# Substitutions in a minibinder against RacP

This site on the RacP protein asks a binder to handle charge and hydrophobicity side by side. Its helices are crowded with arginines, whose flexible, positively charged side chains are costly to bury without a partner, while aromatic and aliphatic residues among them offer surface for packing.

Target sequence: MPRRREARPLAEHYGDLVRVALMEARPAGLHTYQLMTATRLTRSQIGRGIRHVRDVVAAEDLTPITWTRRDGFMFSDDPADWIEYDKRQFRQILGRLTRVITGTLDPHLARYPDDEWAQLATAQLTGVRATLAQLSK

Starting binder, 73 residues: MIELTEEQFNEIMSIIFEMSGGELDIDFKSGDQLIDYVFRNVKDYSDETVEDLRSYLKEIGKDELSEKVKELH

Predicted structure:
């Protein structure tokens, strides 16, 4: 029988290694190079592991993973750290959203002002932009 | 030629990985490729990401790269 391998089991494995390393480092965080040393994973595998931690493990353990340049990746128990990380993420999303609106939707509507899809998208995303700006204060 | 230690390379990668929300899946082969990518995209980065890059580049003695990141943003 040919051997079958799903990407999901590998991501779980990398995530488990990252999770253990971060748990053992608490209350400190770990930078990417420290995670590589502790887990013997490559940088790419660390990234896949972090993604698995965020997508699956954080919801199961009810402990979000955060990142700062100073501390690296960290399992913080402090909601204030989670809020500051979220605000940072909201500001980055806000920038990308603004680029979509100004770079594609605005020119689209300038050329085809009666386009109902572009009208709806612009109206809805303008509201999302305002919400992100308010939440990231 | 831009020379980065493995640690410096990985730190810059971590900063831009977080900027992407964890969606960055590019395997840069050299410091030149990494910094070129940063310069081409820094106009789109958040102020916080640019400050993280600027501060780190200055910390590791890459002052000219640090100023260019700020200038291009």
């Amino acid at each position: 029988m040919p051997r079958r391998r799903e990407a999901r089991p590998l991501a779980e494995h990398y995530g488990d290694l990252v999770r253990v390393a971060l748990m053992e480092a608490r209350p400190a965080g770990l930078h990417t190079y420290q995670l590589m040393t502790a887990t013997r994973l490559t940088r790419s595998q660390i990234g896949r592991g972090i993604r698995h931690v965020r997508d699956v493990v954080a919801a199961e353990d009810l402990t979000p993973i955060t990142w700062t340049r100073r501390d690296g990746f960290m399992f913080s128990d402090d909601p204030a750290d989670w809020i500051e990380y979220d605000k940072r993420q909201f500001r980055q999303i806000l920038g990308r959203l603004t680029r979509v609106i100004t770079g594609t939707l605005d020119p689209h509507l300038a050329r085809y002002p009666d386009d109902e899809w572009a009208q709806l998208a612009t109206a809805q995303l303008t509201g999302v932009r305002a919400t992100l700006a308010q939440l990231s204060k | 030629m831009i020379e980065l230690t493995e640690e410096q390379f990985n730190e810059i990668m971590s900063i831009i990985f977080e900027m992407s929300g964890g969606e960055l899946d590019i395997d840069f082969k050299s410091g030149d490729q990494l910094i070129d990518y940063v310069f081409r995209n820094v106009k789109d980065y958040s102020d916080e990401t640019v400050e993280d890059l600027r501060s780190y580049l200055k910390e590791i003695g890459k002052d000219e790269l640090s100023e260019k990141v700020k200038e291009l943003h």

All structures and outcomes here come from computational prediction, with no measurement of binding behind them. In the starting model, the binder meets RacP mainly through helices 1 and 3. Each variant is made from, and compared with, the parent sequence, meaning the best design up to that point.

## Glu7Asp/Gly21Ser

Glu7, in binder helix 1, lies against target Tyr33 and hydrogen-bonds to it, while loop residue Gly21 grazes target Gln89. With both substituted, predicted affinity decreases, and the parent stays. The variant cannot be placed reliably on the target, so the effects of the shorter acid and the less flexible loop remain unresolved.

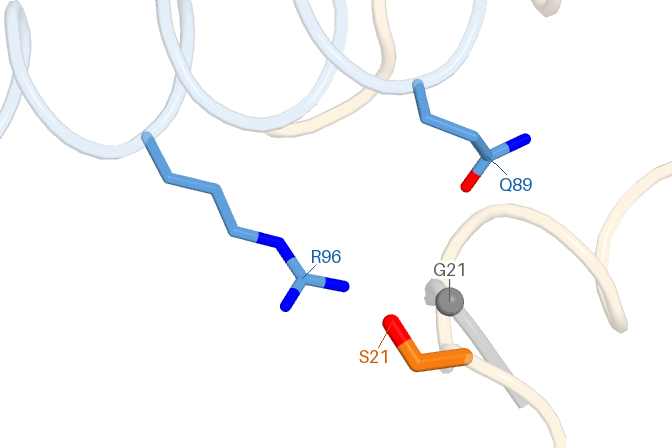
Gly21Ser, with the old residue in gray, the new side chain in orange, and target Gln89 and Arg96 in blue. Only one of the repeated predictions is pictured each time, with dashes for its possible hydrogen bonds; the text counts only contacts that most of the models share.

## Ile26Leu

Ile26 sits in a binder loop and has no lasting contact with RacP. Its isomer leucine is disfavored by the calculation and is dropped. No dependable pose emerges, and the contacts offer no explanation.

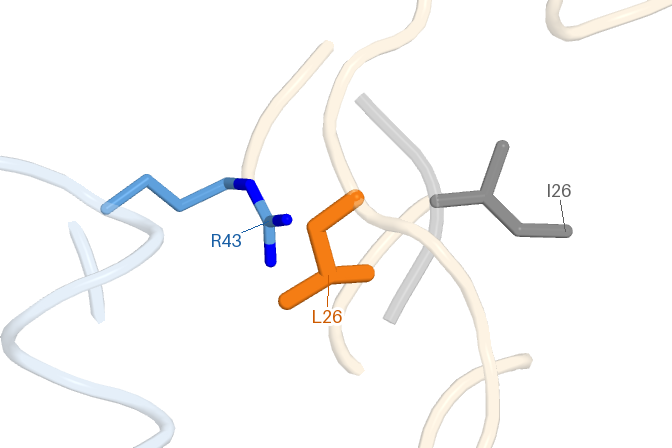
Ile26Leu near target Arg43, with the variant laid onto the earlier design's pose.

## Phe17Glu

Phe17, in binder helix 1, rests on target Gly47, Ile50 and Phe73. Glutamate here makes a poorer predicted binder, so phenylalanine stays. The variant's placement is uncertain, but a carboxylate probably pays to shed its water on this nonpolar patch while covering less of it.

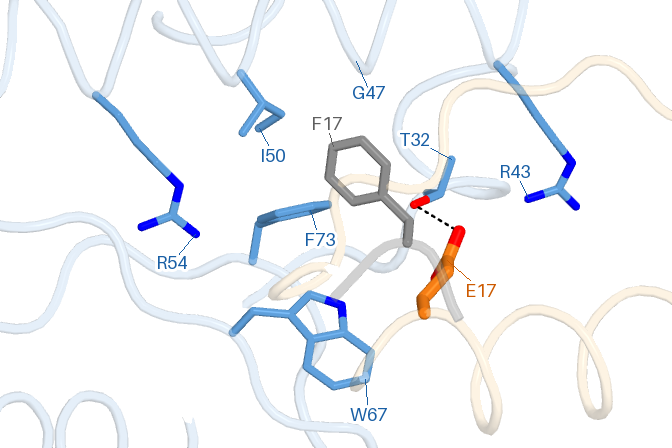
Phe17Glu among target residues including Gly47, Ile50, Trp67 and Phe73.

## Asn10Ser

Asn10, also in helix 1, leans on target Arg43. With serine, predicted affinity increases greatly, and this variant becomes the parent sequence. Ser10 hydrogen-bonds to Arg43 and fits against target Thr32. The smaller side chain may let the helix settle into place while presenting a hydroxyl at a suitable distance from the arginine.

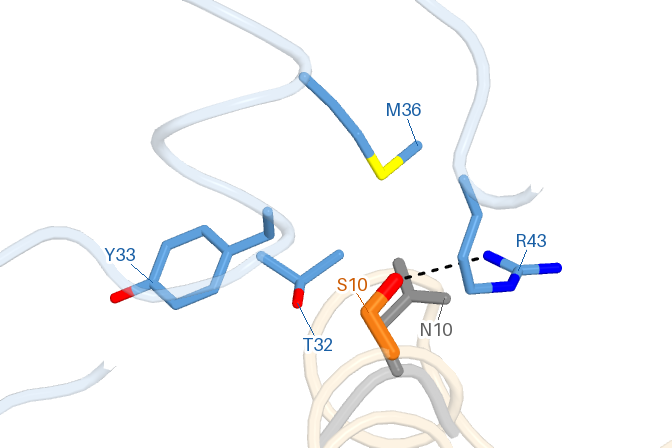
Asn10Ser with target Thr32, Tyr33, Met36 and Arg43.

## Ser14Asn/Glu18Asp

Both helix 1 residues touch target Trp67. Ser14 also hydrogen-bonds to target Thr32, while Glu18 forms a salt bridge with target Arg54, hydrogen-bonds to Tyr85 and contacts Phe73. Predicted binding is much weaker, and the pair is set aside.

Asn14 keeps serine's partners, but Asp18 holds no stable contact. The binder shifts, and its Ser10 loses the hydrogen bond to target Arg43. Aspartate may be too short, although the bulkier asparagine could contribute.

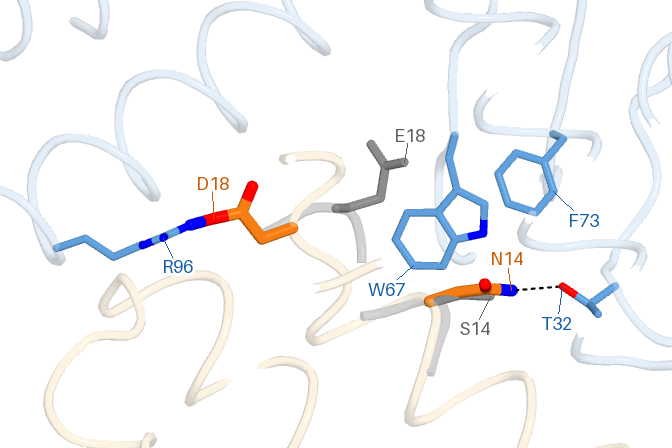
Ser14Asn/Glu18Asp with target Thr32, Trp67, Phe73 and Arg96, the old binder laid onto the new pose.

## Met19Glu

In the parent, Met19 of helix 1 only brushes target Gln92 and Arg96. The calculation favors glutamate, which is carried forward. Glu19 makes a backbone hydrogen bond with Arg96. No salt bridge appears, but an acid plausibly suits these positive surroundings better than a loosely packed methionine.

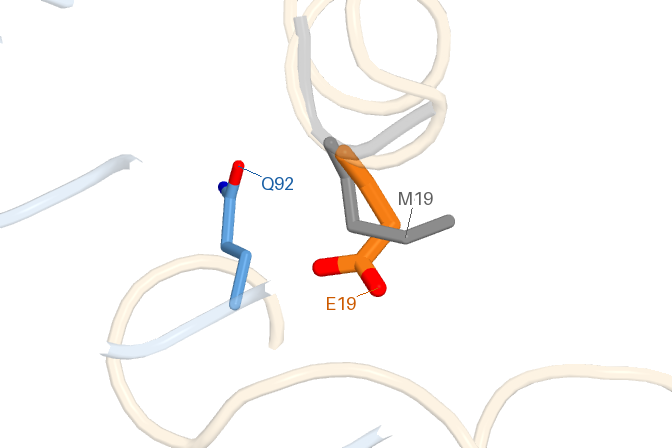
Met19Glu beside target Gln92.

## Glu18Leu

Binder Glu18 has polar links to target Arg54 and Tyr85 and lies along Trp67 and Phe73. Predicted affinity decreases sharply with leucine, and the parent is retained. Leu18 contacts target Trp67, Tyr85 and Arg88 but can form neither the salt bridge nor the hydrogen bond. Packing alone apparently cannot replace a polar tip here.

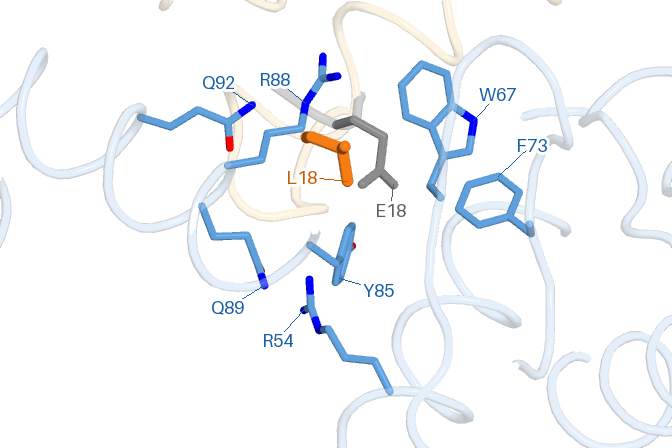
Glu18Leu amid target residues including Arg54, Trp67, Tyr85 and Arg88.

## Glu11Trp

Glu11, in helix 1, touches and hydrogen-bonds to target His31. The tryptophan variant is a poorer predicted binder and is not kept. Its ring spreads over target His31, Tyr33 and Arg69, but the hydrogen bond is gone. The added surface may not repay the loss of that bond and of a negative charge.

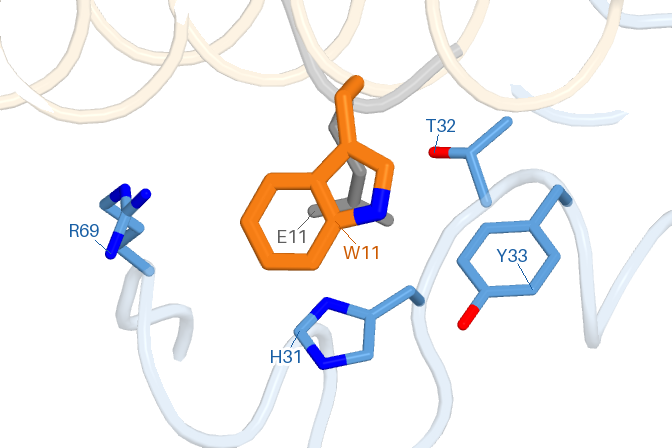
Glu11Trp with target His31, Thr32, Tyr33 and Arg69.

## Ile15Tyr/Asp25Val

Ile15 in helix 1 sits against target Trp67, and loop residue Asp25 forms a salt bridge with target Arg51. This pair is strongly disfavored by the calculation, leaving the parent unchanged.

Tyr15 trades Trp67 for packing and a hydrogen bond with target Arg69. Val25 only skims Arg51, and binder Gly22 loses its backbone hydrogen bond to that arginine. Either the lost Trp67 contact or the loosened loop could be responsible.

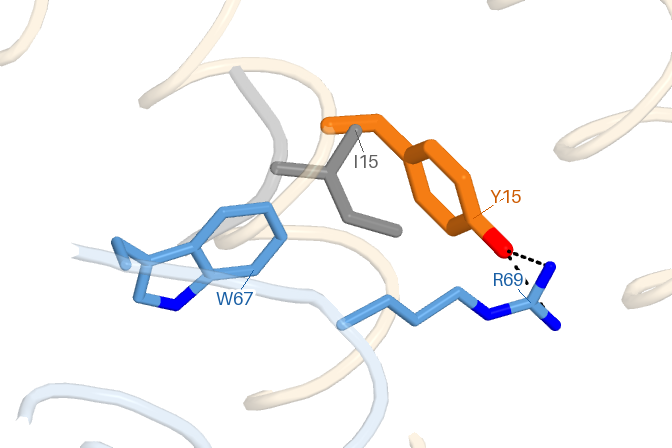
Ile15Tyr with target Trp67 and Arg69.

## Asp52Gln

Asp52, in binder helix 3, forms a salt bridge with target Arg88 and lies against Arg69. Glutamine gives far weaker predicted binding and is discarded. The resulting complex is too uncertain to read, but removing a negative charge from between these arginines is a likely cause, perhaps compounded by the longer side chain.

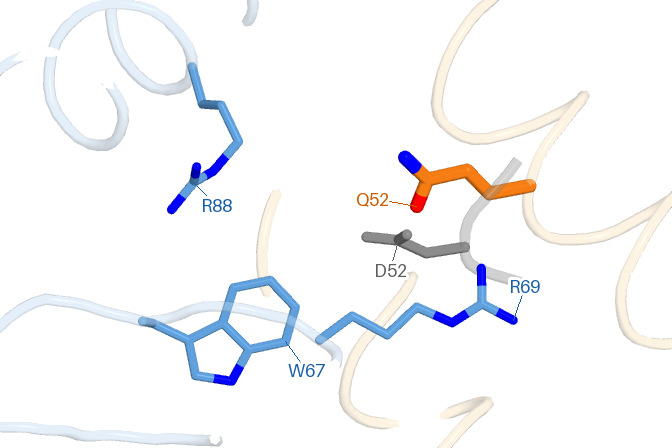
Asp52Gln with target Trp67, Arg69 and Arg88.

## Glu23Phe

Binder loop residue Glu23 makes only glancing contact with target Arg51. Predicted affinity decreases steeply with phenylalanine, so the parent stands. The ring reaches target Ile50, Arg54, Ile65 and Phe73, but the binder moves, and its Glu7, Ser10 and Glu11 lose contacts with target Tyr33, Thr32 and His31, respectively. The new packing seems to come at the expense of helix 1's seating.

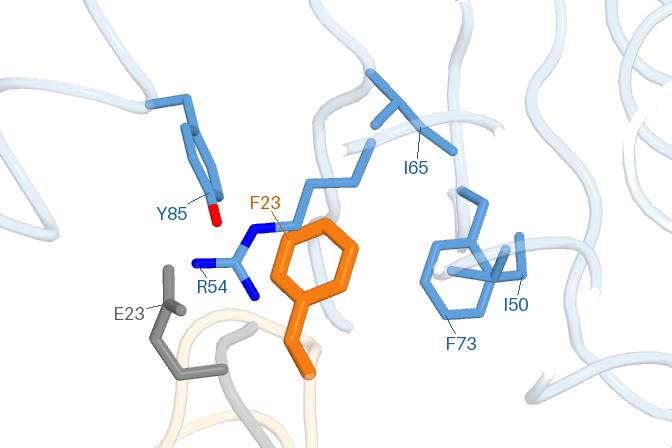
Glu23Phe with target Ile50, Arg54, Ile65 and Phe73, the old binder laid onto the new pose.

## Met13Trp

Met13, in helix 1, lies against target Arg43. Tryptophan makes a better predicted binder and enters the parent sequence. It keeps the Arg43 contact and extends to target Thr32 and Gly47. A broad indole probably suits both the arginine's flank and the open surface beside a glycine.

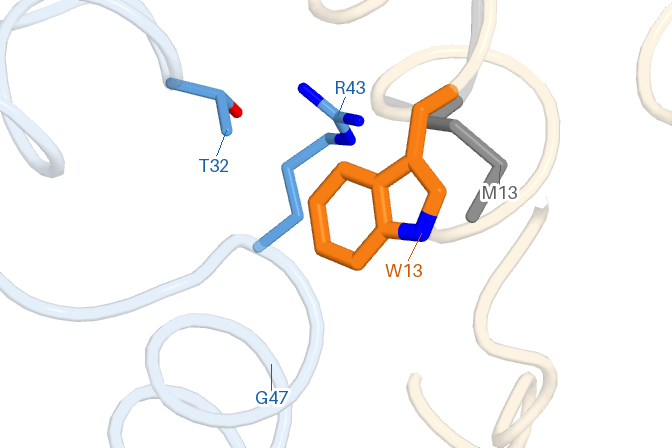
Met13Trp with target Thr32, Arg43 and Gly47.

## Ile15Lys/Phe17Val

On helix 1, Ile15 contacts target Trp67, and Phe17 covers target Gly47, Ile50 and Phe73. Predicted binding is much weaker when both change, and neither substitution is kept. No trustworthy pose is available. Valine may underfill the nonpolar patch, and lysine may be repelled by target Arg69, but their effects cannot be separated.

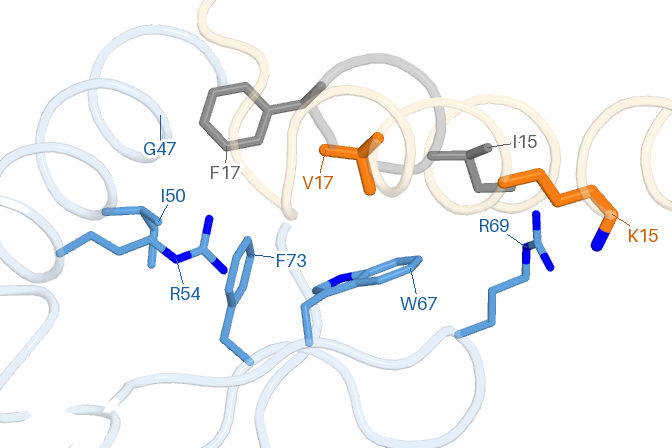
Ile15Lys/Phe17Val with target Gly47, Ile50, Trp67, Arg69 and Phe73.

## Glu7Asp

Binder Glu7 now rests on target Tyr33 without a hydrogen bond. Shortening it leaves predicted affinity about the same, and the parent stays. Asp7 scarcely reaches the ring, so this contact seems dispensable. That casts suspicion on Gly21Ser in the earlier pair, although the parent was different then.

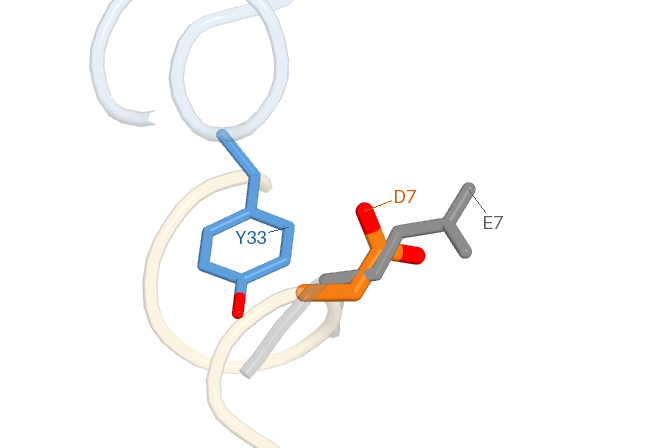
Glu7Asp beside target Tyr33.

## Glu18Gln

Binder Glu18 pairs with target Arg54, contacts Trp67 and hydrogen-bonds to Tyr85. The calculation shows no clear preference for either residue, and glutamate is retained.

Gln18 keeps the Trp67 and Tyr85 interactions, while binder Gly21 and Glu23 take up Arg54. Read alongside the leucine and aspartate variants, this suggests that reach and hydrogen bonding matter more than charge, at least when the loop can satisfy the arginine.

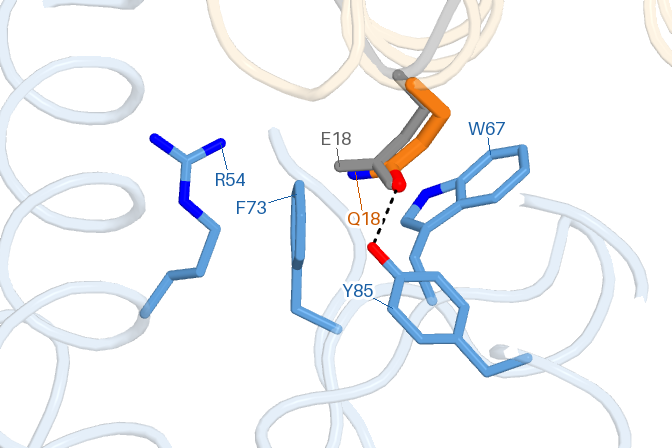
Glu18Gln with target Arg54, Trp67, Phe73 and Tyr85.

## Glu6Val/Glu11Ala

In helix 1, Glu6 touches target Tyr33 and forms a salt bridge with Arg43, while Glu11 hydrogen-bonds to target His31. Predicted binding is essentially unchanged, and the pair is not adopted. Val6 retains only marginal contact and Ala11 nothing steady, so these interactions look peripheral. The earlier cost of Glu11Trp may therefore owe more to bulk than to the missing glutamate.

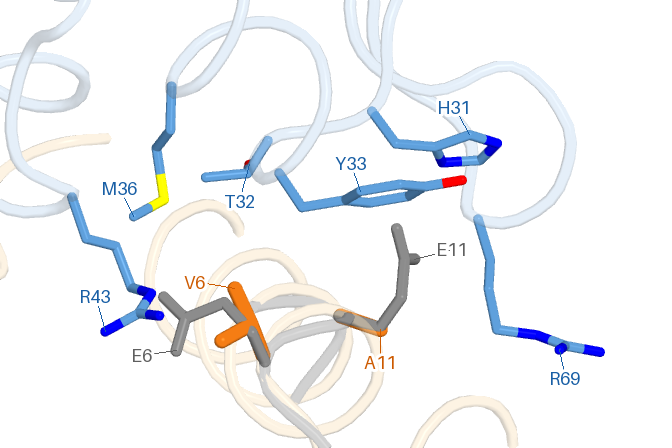
Glu6Val/Glu11Ala with target residues including His31, Tyr33 and Arg43.

## Ile15Val

Binder Ile15 lies against target Trp67. Valine gives a comparable predicted binder, and isoleucine remains in the parent. Val15 still meets the indole, suggesting that a smaller branched side chain supplies enough packing.

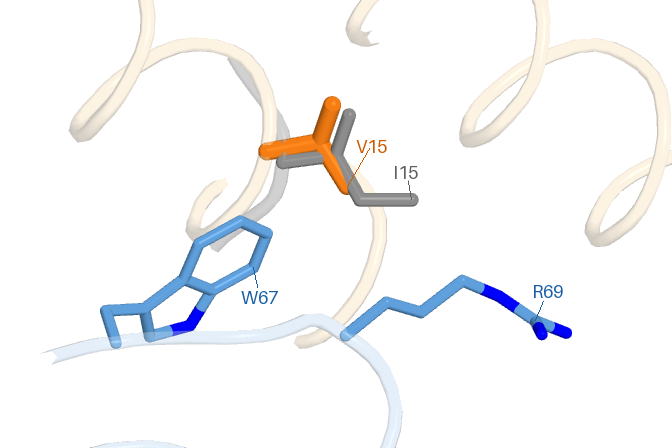
Ile15Val with target Trp67 and Arg69.

## Glu23Ser

Glu23, in the binder loop, sits just within reach of target Arg51. Predicted affinity holds roughly level with serine, which is not carried forward. Ser23 is similarly detached, consistent with a position that contributes little in this pose.

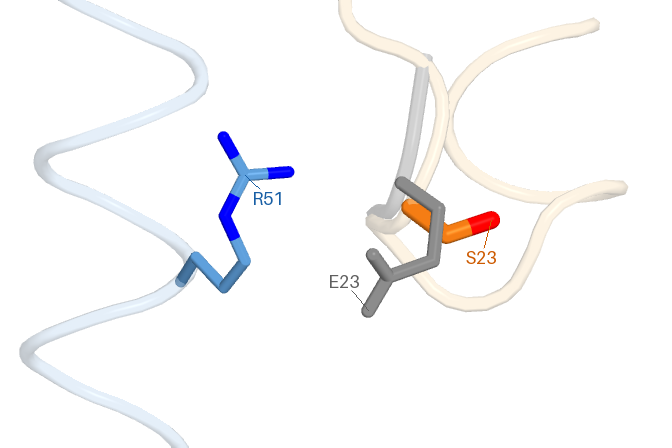
Glu23Ser near target Arg51.

## Glu48Asp/Tyr56Asp

In binder helix 3, Glu48 forms salt bridges with target Arg88 and Arg91, and Tyr56 leans on target Arg69. Predicted binding is stronger with the two aspartates, and both are kept.

Asp48 lies against Arg88 and Arg91 but bridges only to Arg91. Asp56 preserves the Arg69 contact and adds a salt bridge. That new charge pair is a plausible source of the gain, though neither substitution is tested alone.

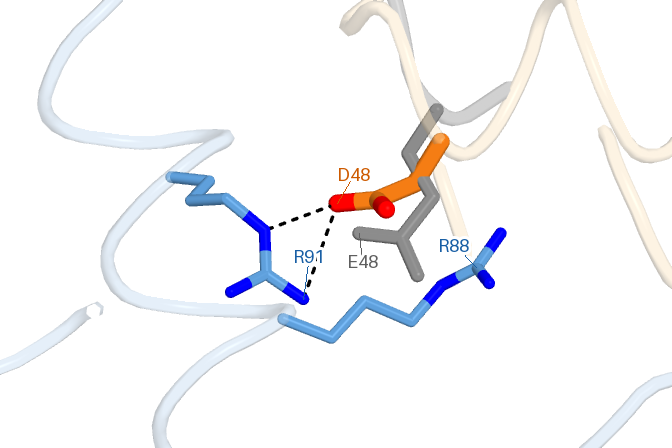
Glu48Asp with target Arg88 and Arg91.

## Asn10Ser/Met13Trp/Met19Glu/Glu48Asp/Tyr56Asp

The best design of the series carries these five substitutions. It is a far better predicted binder than the start, and its interface is modelled with confidence.

Final sequence: MIELTEEQFSEIWSIIFEESGGELDIDFKSGDQLIDYVFRNVKDYSDDTVEDLRSDLKEIGKDELSEKVKELH

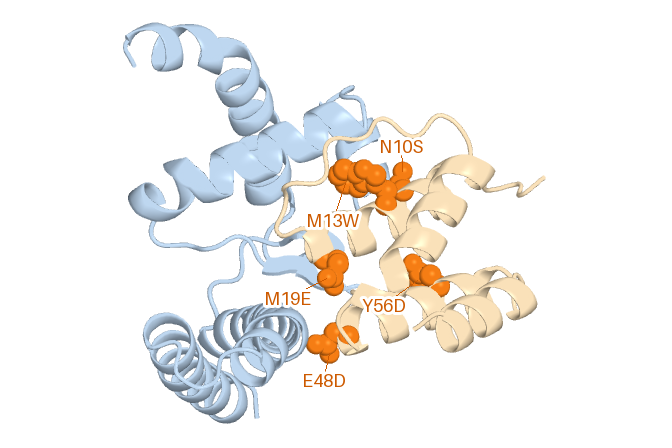
The whole final complex, with the target in pale blue, the binder in pale orange and side chains that differ from the start as orange spheres.

## What RacP wants from a binder

The predictions favor a closely fitted helix 1 and an acidic helix 3. On helix 1, they prefer a small hydroxyl side chain at position 10 and a broad aromatic at 13, both facing target Thr32 and Arg43. They also favor phenylalanine at 17 over target Gly47, Ile50 and Phe73, a branched aliphatic at 15 against Trp67, and glutamate or glutamine at 18 to reach Tyr85. Glutamate is preferred to methionine at 19.

On helix 3, acids at 48, 52, 56 and 59 meet target Arg69, Arg88 and Arg91, with the most direct evidence supporting binder Asp52. Binder positions 6, 7, 11 and 23 tolerate the smaller residues tried.

The calculations argue against an acid at 17, a nonpolar side chain at 18, neutralizing 52, and large aromatics at 11 or 23. Loop positions 21, 25 and 26 also warrant caution, on less clear grounds. Added bulk appears to help predicted binding only where it fits the existing pose.